Side-chain swaps in a minibinder against a Vagococcus DUF3343 domain-containing protein

The target was a DUF3343 domain-containing protein from Vagococcus.

Target sequence: MDYLVAFNSTHQAMEVELWIKEAQLNARLIPTPESIAASCGLALKFNESSLASIVQHLRKNNQQVDMYQIVIDQQKLKTYVRCQMEGVLNE

Starting binder sequence: SKELKKKIRKYRKMYKDAMRDMKEDERKAMRRYRRQLRRAGGGDGRRRRRIRRKMRRARRRYRKAMRNIRRYFGRVIRRLRRQLADA

The two are predicted to dock like this:
Amino acid sequence: MDYLVAFNSTHQAMEVELWIKEAQLNARLIPTPESIAASCGLALKFNESSLASIVQHLRKNNQQVDMYQIVIDQQKLKTYVRCQMEGVLNE
Amino acid sequence: SKELKKKIRKYRKMYKDAMRDMKEDERKAMRRYRRQLRRAGGGDGRRRRRIRRKMRRARRRYRKAMRNIRRYFGRVIRRLRRQLADA
Repeated sequence: MDYLVAFNSTHQAMEVELWIKEAQLNARLIPTPESIAASCGLALKFNESSLASIVQHLRKNNQQVDMYQIVIDQQKLKTYVRCQMEGVLNE
Repeated sequence: SKELKKKIRKYRKMYKDAMRDMKEDERKAMRRYRRQLRRAGGGDGRRRRRIRRKMRRARRRYRKAMRNIRRYFGRVIRRLRRQLADA
């Protein structure tokens, strides 16, 4: 399962990216997908293996972000489904 | 100071890495679109125009992301250099 975090500012995005690099997590900074509104234009894409570490960091540092699950349908189309950080850690 | 110089080097590396990674992701995306164009062939003009529109919109999103990264690092590094010069 792949996830995406949309940032509210470039400052926020780059501080998280720095932490990602220092923690050596498998995550990638990309342009925010067109279907996601109201963003600074930067997002972080990562998979389930990095999910717990990233969510814990964001919560510990009181980072307000919009989080999504990336869903690929039978026609290979990507859809971004809004989710809550609390819910994903309980699974 | 020594700490300021270290911080400036850290931000410069972060900037270079972020720009390099973004440019590589853009190249991969454009290669995918060019493959779609080849598969569409010359006989399906509507499909080809749709693919080209997607390419233009994607290219604009990469340019926006890189512009914002450049502006952010420009401001931060300039501020750190002023602090170093005042020390």

All structures and outcomes described here were computed rather than measured, so real binding may differ.

The first mutant carried D21L, in the binder's first helix. Asp21 had formed a salt bridge with target Lys21 while lying near the like-charged target Glu17. With D21L in place, the binder was predicted to fall far short of the starting sequence, which remained the working design. Leucine only grazed those two residues, and binder Lys10 lost its contacts with target Leu18 and Glu22. A hydrophobic side chain probably suited this charged patch poorly.

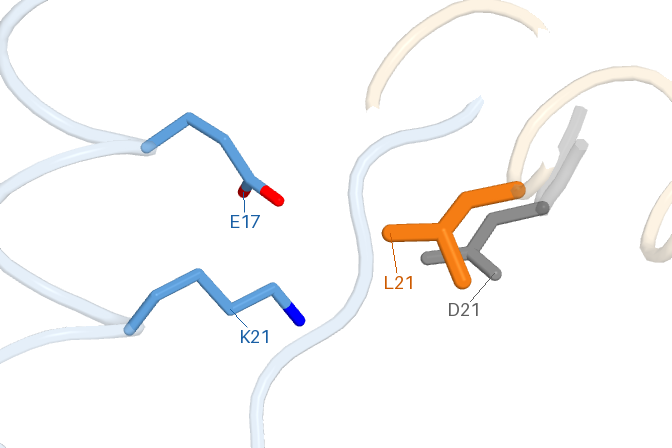
D21L beside target Glu17 and Lys21, with the old side chain gray, the new one orange and target residues blue. Each close-up shows one of several predicted models, with close polar atoms joined by dashes; some don't hold up in repeat predictions, and the text doesn't count them.

R61L, in the second helix, replaced an arginine that lay against target Glu34 and formed a salt bridge with it. The prediction flagged this mutant as probably far looser than the working design. No reliable bound arrangement emerged, so new contacts could not be read, but leucine's inability to pair with a carboxylate was a plausible cause.

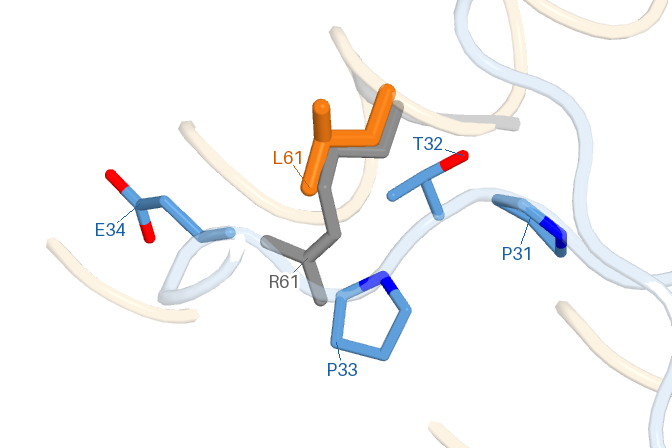
R61L with target Pro31, Thr32, Pro33 and Glu34.

M14D changed a first-helix methionine that rested on target Leu18. Once the swap was made, the binder was expected to hold the target more tightly, and this became the working design. Asp14 still touched Leu18, while binder Lys10 no longer did, and binder Asn68 replaced Tyr72 against target Thr10. These small shifts did not clearly explain the gain.

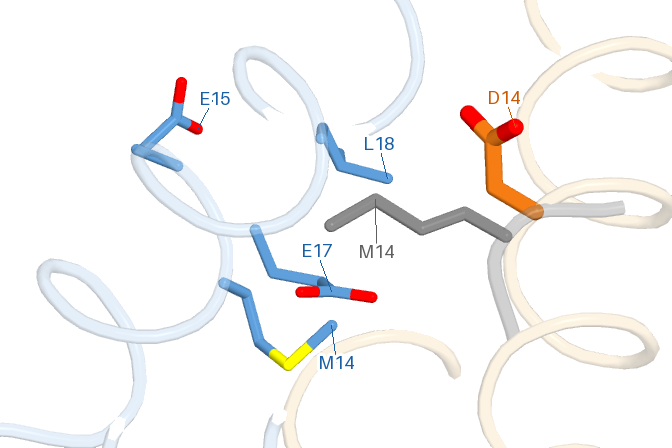
M14D with target Met14, Glu15, Glu17 and Leu18.

R61Q returned to the binder arginine paired with target Glu34. The modelled effect was reduced target engagement relative to the working design. Glutamine still lay against Glu34 but could not form the salt bridge, and a new contact between binder Tyr11 and target Leu18 did not compensate. Together with R61L, this suggested that positive charge mattered here, with a polar neutral residue only a partial substitute.

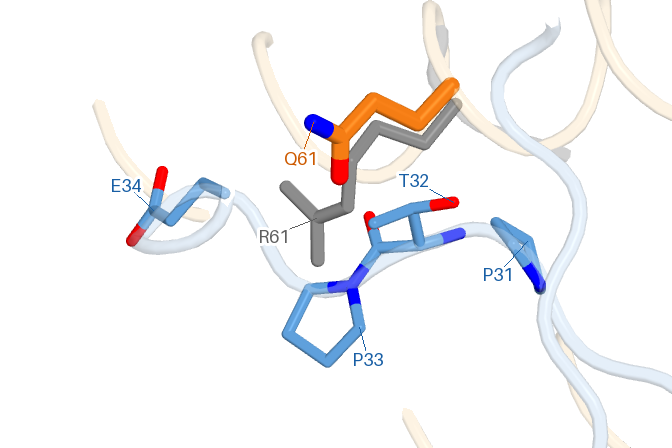
R61Q with target Pro31 through Glu34.

The next mutant combined I69V, Y72G and V76L in the second helix. Ile69 had touched target Leu42, Tyr72 had lain against target His11 and Met14 and hydrogen-bonded to Glu15, and Val76 had no consistent partner. So altered, the binder was predicted to bind much less readily. Val69 kept the Leu42 contact, but Gly72 and Leu76 only skimmed the target. Among other shifts, binder Asp21 lost its salt bridge and binder Met22 left target Pro31. No single swap could be blamed.

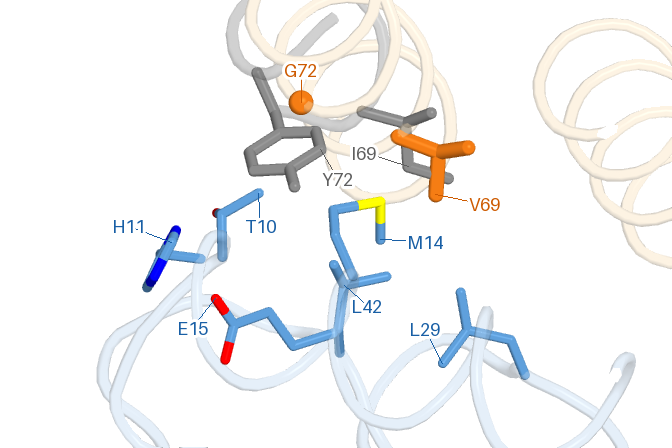
I69V and Y72G with target residues including His11, Met14, Glu15 and Leu42.

R57Y, Y62K and A65V also lay in the second helix. Arg57 had formed a salt bridge with target Glu34, while Tyr62 and Ala65 both sat against target Pro31. With these in place, the binder was computed to underperform the working design by a wide margin, and it could not be placed on the target with confidence. Loss of an ion pair, a charge beside the nonpolar proline ring or crowding by valine could each have contributed.

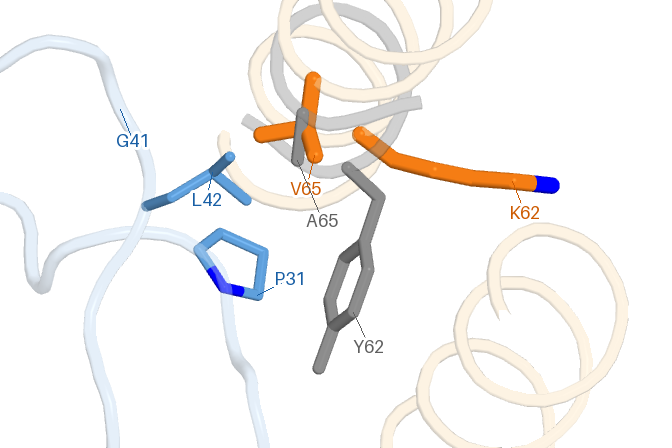
A65V and Y62K, overlaid on the earlier design's pose, with target Pro31, Gly41 and Leu42.

Y62F, Y72G and F73Y changed three aromatic residues of the second helix. Tyr62 had touched target Pro31, Tyr72 had contacted target His11, Met14 and Glu15, and Phe73 had rested on that same methionine. The prediction marked this mutant as probably tighter, and it became the working design.

Phe62 stayed on Pro31, and Gly72 made little contact. Tyr73 spread across target Met14, Glu17 and Leu18 and hydrogen-bonded to Glu17. Binder Asp14 moved from target Leu18 to Lys21, binder Tyr11 reached Leu18, and binder Asp21 lost its salt bridge, which was evidently dispensable here. Tyrosine's ring and hydroxyl plausibly suited a partly nonpolar, partly acidic patch, although this mutant alone could not apportion the credit.

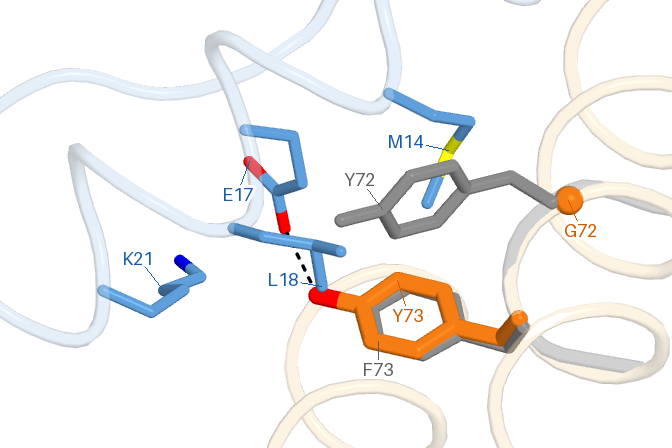
F73Y and Y72G, with the old binder overlaid on the new pose, beside target Met14, Glu17, Leu18 and Lys21.

N68L replaced a second-helix asparagine that touched target Thr10 and Leu42 and hydrogen-bonded to the backbone of target Cys40. Once leucine was introduced, the binder was predicted to bind more tightly, and the swap joined the working design. Leu68 settled against target Gly41 and Leu42. Covering this nonpolar surface was probably worth more than the lost hydrogen bond, since a polar group must give up bonds to water to make one at an interface.

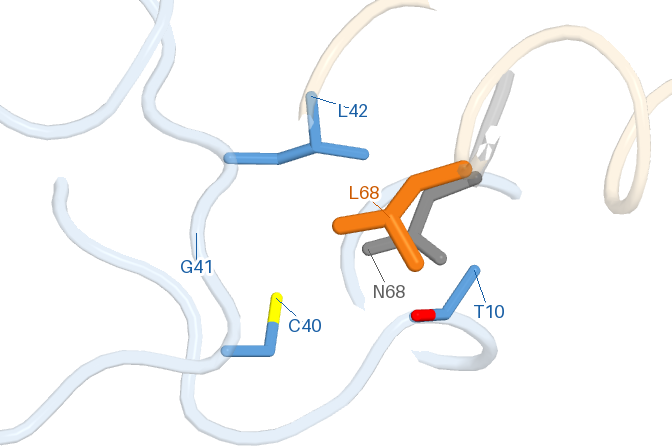
N68L with target Thr10, Cys40, Gly41 and Leu42.

Y11V, M22R and F62I spanned both helices. Tyr11 had touched target Leu18, Met22 had lain on target Ile30 and Pro31, and Phe62 had shared that proline. Computed target engagement was greatly reduced relative to the working design. Val11 had no lasting contact, while Ile62 still reached Pro31. Arg22 hydrogen-bonded to the backbone of target Leu29 but came close to target Arg28. Charge repulsion and lost nonpolar contact were both plausible causes.

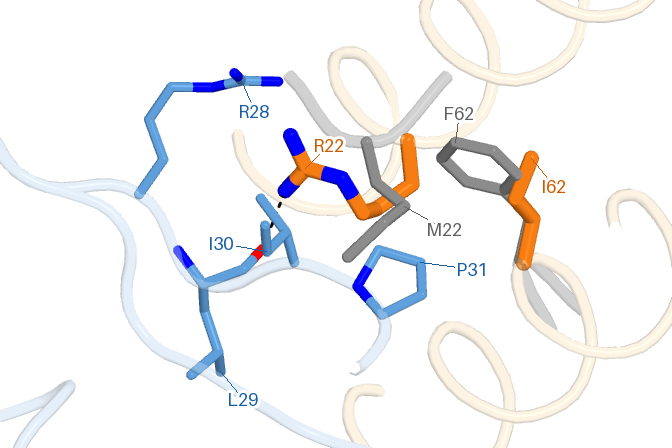
M22R and F62I with target Arg28, Leu29, Ile30 and Pro31.

R57Q, A65L and Y73R ran along the second helix. Arg57 had paired with target Glu34, Ala65 had touched target Pro31, and Tyr73 had covered target Met14, Glu17 and Leu18. Carrying these swaps, the binder was expected to bind far less readily, and no dependable complex was obtained. Each swap disturbed a different part of the interface, so their effects could not be separated.

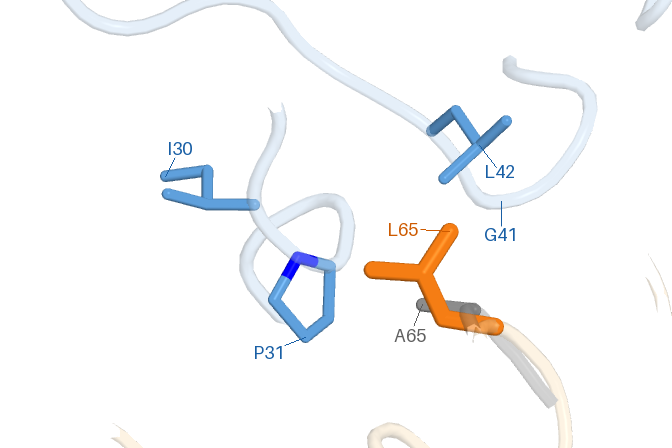
A65L, overlaid on the earlier design's pose, with target Ile30, Pro31, Gly41 and Leu42.

Another mutant joined D14M with the second-helix swaps K64N and M66S. Asp14 had rested on target Lys21, Lys64 had only brushed target Cys40 and Gly41, and Met66 had no regular partner. With all three in place, the binder roughly matched the working design in the prediction, and they were not kept. Met14 touched target Leu18, Lys21 and Glu22, and binder Tyr11 hydrogen-bonded to Glu22, while Asn64 and Ser66 made no stable contact. Aspartate's earlier advantage may have depended on its surroundings, or the other swaps may have offset its loss.

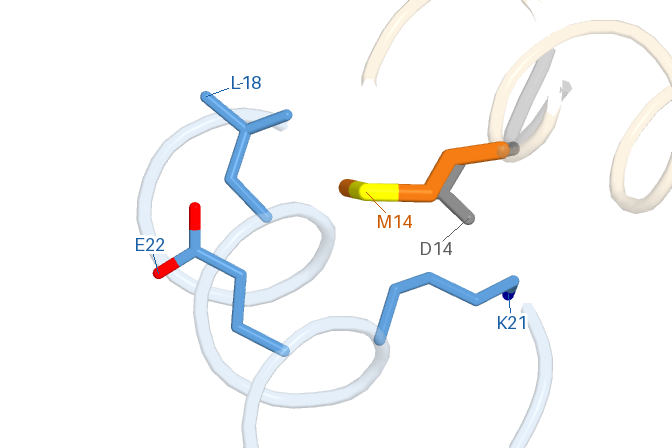
D14M with target Leu18, Lys21 and Glu22.

K10V, A65G and L68Y came together next. Lys10, in the first helix, had formed a salt bridge with target Glu22, Ala65 had met target Pro31, and Leu68 had covered target Gly41 and Leu42. The prediction flagged this mutant as probably much looser than the working design. Val10 lost steady contact and Gly65 only grazed Leu42. Tyr68 added target Thr10 to its neighbors, but binder Ile69 came off Leu42. The missing ion pair, glycine's weak helix preference or the bulky ring might have been responsible.

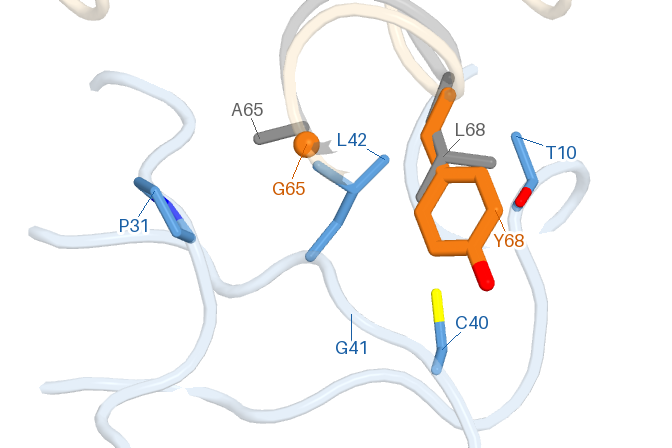
L68Y and A65G with target Thr10, Pro31, Cys40, Gly41 and Leu42.

A18S altered a first-helix alanine that scarcely reached target Glu17. Once it was made, the binder was predicted to bind about as before, and the working design stood. Ser18 hydrogen-bonded to target Glu17 and Lys21. These bonds probably just replaced ones to water, leaving little net benefit.

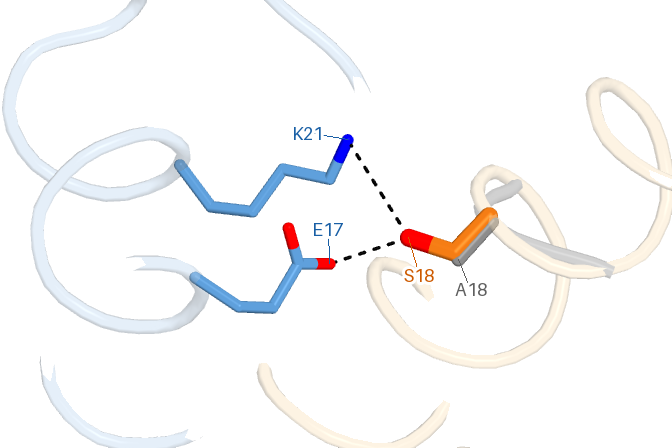
A18S with target Glu17 and Lys21.

K6R exchanged a first-helix lysine that had no persistent contact with the target. Modelled engagement was comparable to that of the working design, and the swap was set aside. Arginine found no partner either, and keeping the same charge outside the interface presumably changed little.

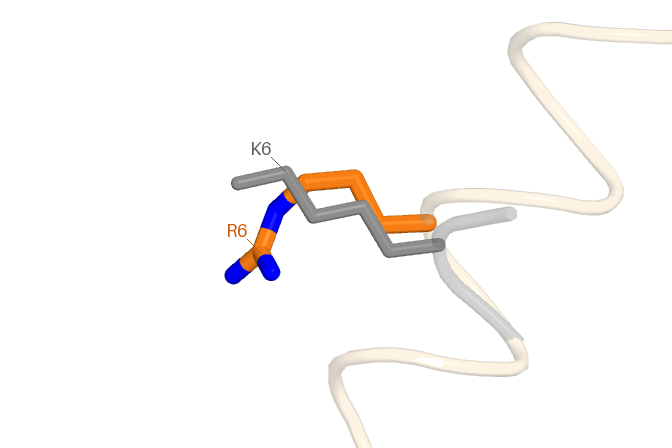
K6R, with no target residue near enough to draw.

A29D put an acid in place of a first-helix alanine with no regular target partner. The resulting binder was expected to bind much as before, and the swap was not retained. Asp29 also stayed clear of the target. Binder Arg32 came near the like-charged target Lys78, apparently at little cost.

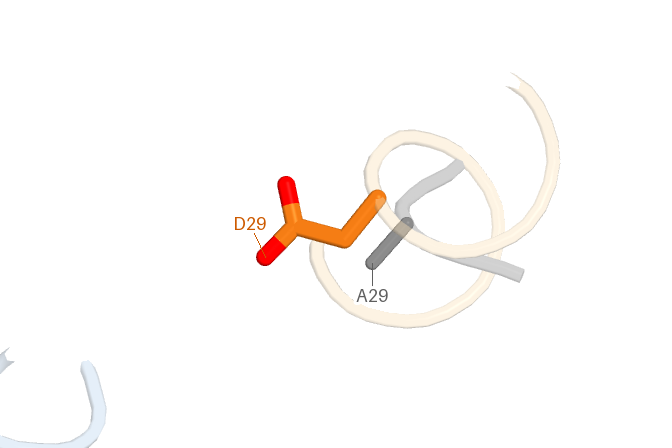
A29D, with no target residue near enough to draw.

G42P replaced a glycine in the binder's loop that made no sustained target contact. With proline in place, the binder was computed to be about level with the working design, which stayed unchanged. Pro42 did not engage the target, and the loop seemed to tolerate a stiffer residue without profiting from it.

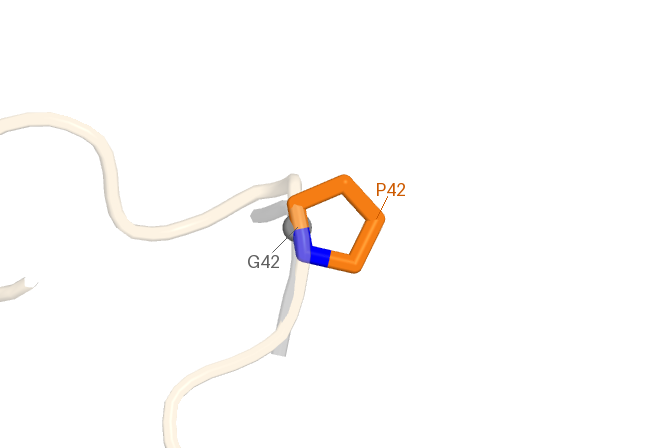
G42P, with no target residue near enough to draw.

A65I changed only the second-helix alanine that sat against target Pro31. The prediction marked this mutant as probably far looser than the working design, and gave no trustworthy bound structure. The likeliest reading was that the site had room for a methyl group but not a branched side chain. This agreed with the mutants containing A65V and A65L, which had also lacked a reliable placement.

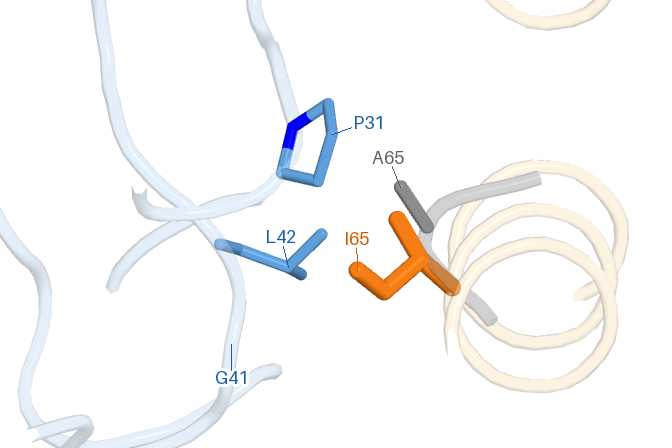
A65I with target Pro31, Gly41 and Leu42.

D14R reversed the charge of the first-helix residue lying against target Lys21. Once arginine was introduced, the binder was predicted to bind much more loosely. Arg14 still touched Lys21 and even formed a salt bridge with target Glu22, but binder Val76 lost its contact with target Leu18. Since both aspartate and methionine had been accommodated, a long positive side chain beside Lys21 may have been the difficulty.

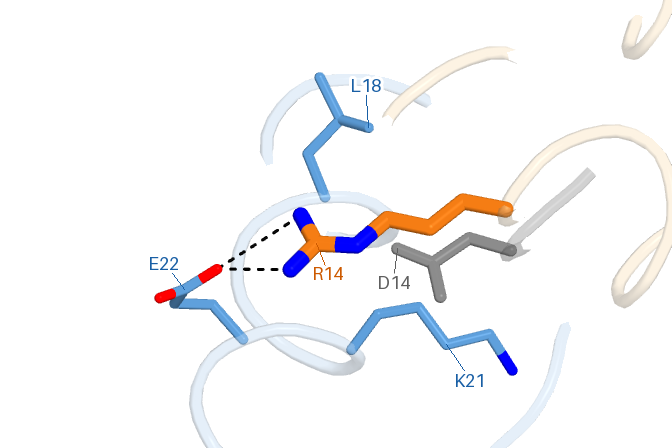
D14R with target Leu18, Lys21 and Glu22.

F62Y restored a hydroxyl to the second-helix ring resting on target Pro31. Its modelled effect was a large drop in engagement relative to the working design. Tyr62 touched target Met14 instead of Pro31, and binder Asp21 lost contact with target Arg28. The hydroxyl may have been unwelcome at this nonpolar site, shifting the binder's seating. This swap isolated the value of Phe62 in the working design, although tyrosine had sat on Pro31 in earlier backgrounds.

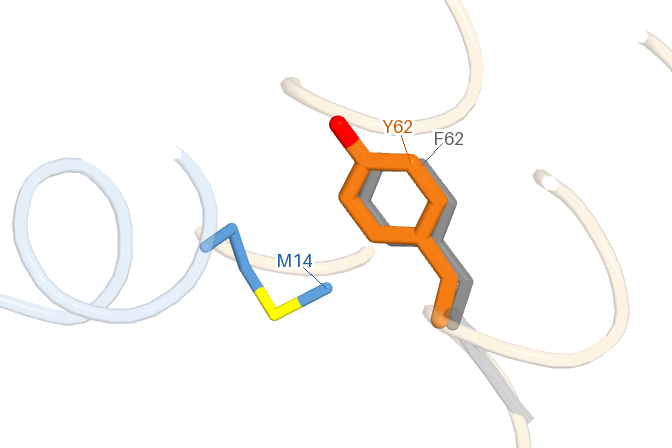
F62Y, with the old binder overlaid on the new pose, beside target Met14.

The best design overall was the one reached with N68L, carrying M14D, Y62F, N68L, Y72G and F73Y. It was predicted to bind far better than the starting binder, and its interface was modelled with confidence.

Final binder sequence: SKELKKKIRKYRKDYKDAMRDMKEDERKAMRRYRRQLRRAGGGDGRRRRRIRRKMRRARRRFRKAMRLIRRGYGRVIRRLRRQLADA

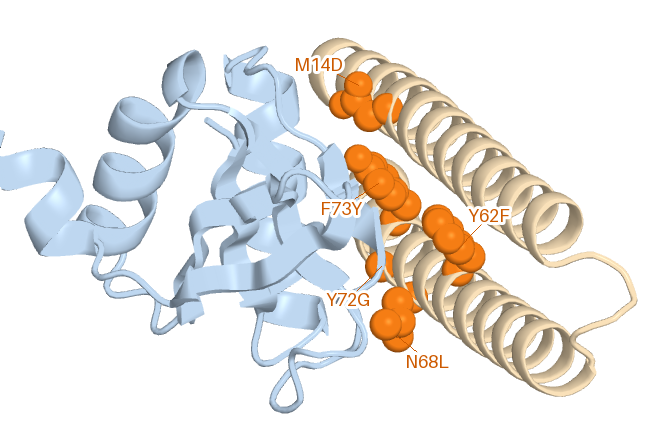
The whole final complex, with the target pale blue, the binder pale orange and side chains that differ from the start as orange spheres.

The predictions favored a nonpolar center over target Leu29, Ile30, Pro31, Gly41 and Leu42, supplied by binder Met22, Phe62, Ala65, Leu68 and Ile69. Single swaps supported phenylalanine over tyrosine at binder position 62, a small alanine at 65 and leucine over asparagine at 68. On the target helix, binder Tyr73 covered Met14, Glu17 and Leu18, with binder Tyr11 and Val76 also meeting Leu18, though none of these binder positions was tested alone.

Around that center, the favored design offered complementary charges: binder Arg57 and Arg61 by target Glu34, binder Lys10 by target Glu22, binder Asp21 and Asp25 by target Arg28, and binder Asp14 by target Lys21. Arg61 and Asp21 ended without salt bridges, so their worth may have gone beyond ion pairing. In the binder, the predictions argued against leucine at 21, leucine or glutamine at 61, arginine at 14 and added bulk at 65. Extra hydrogen bonds from position 18 and swaps away from the interface brought no predicted gain.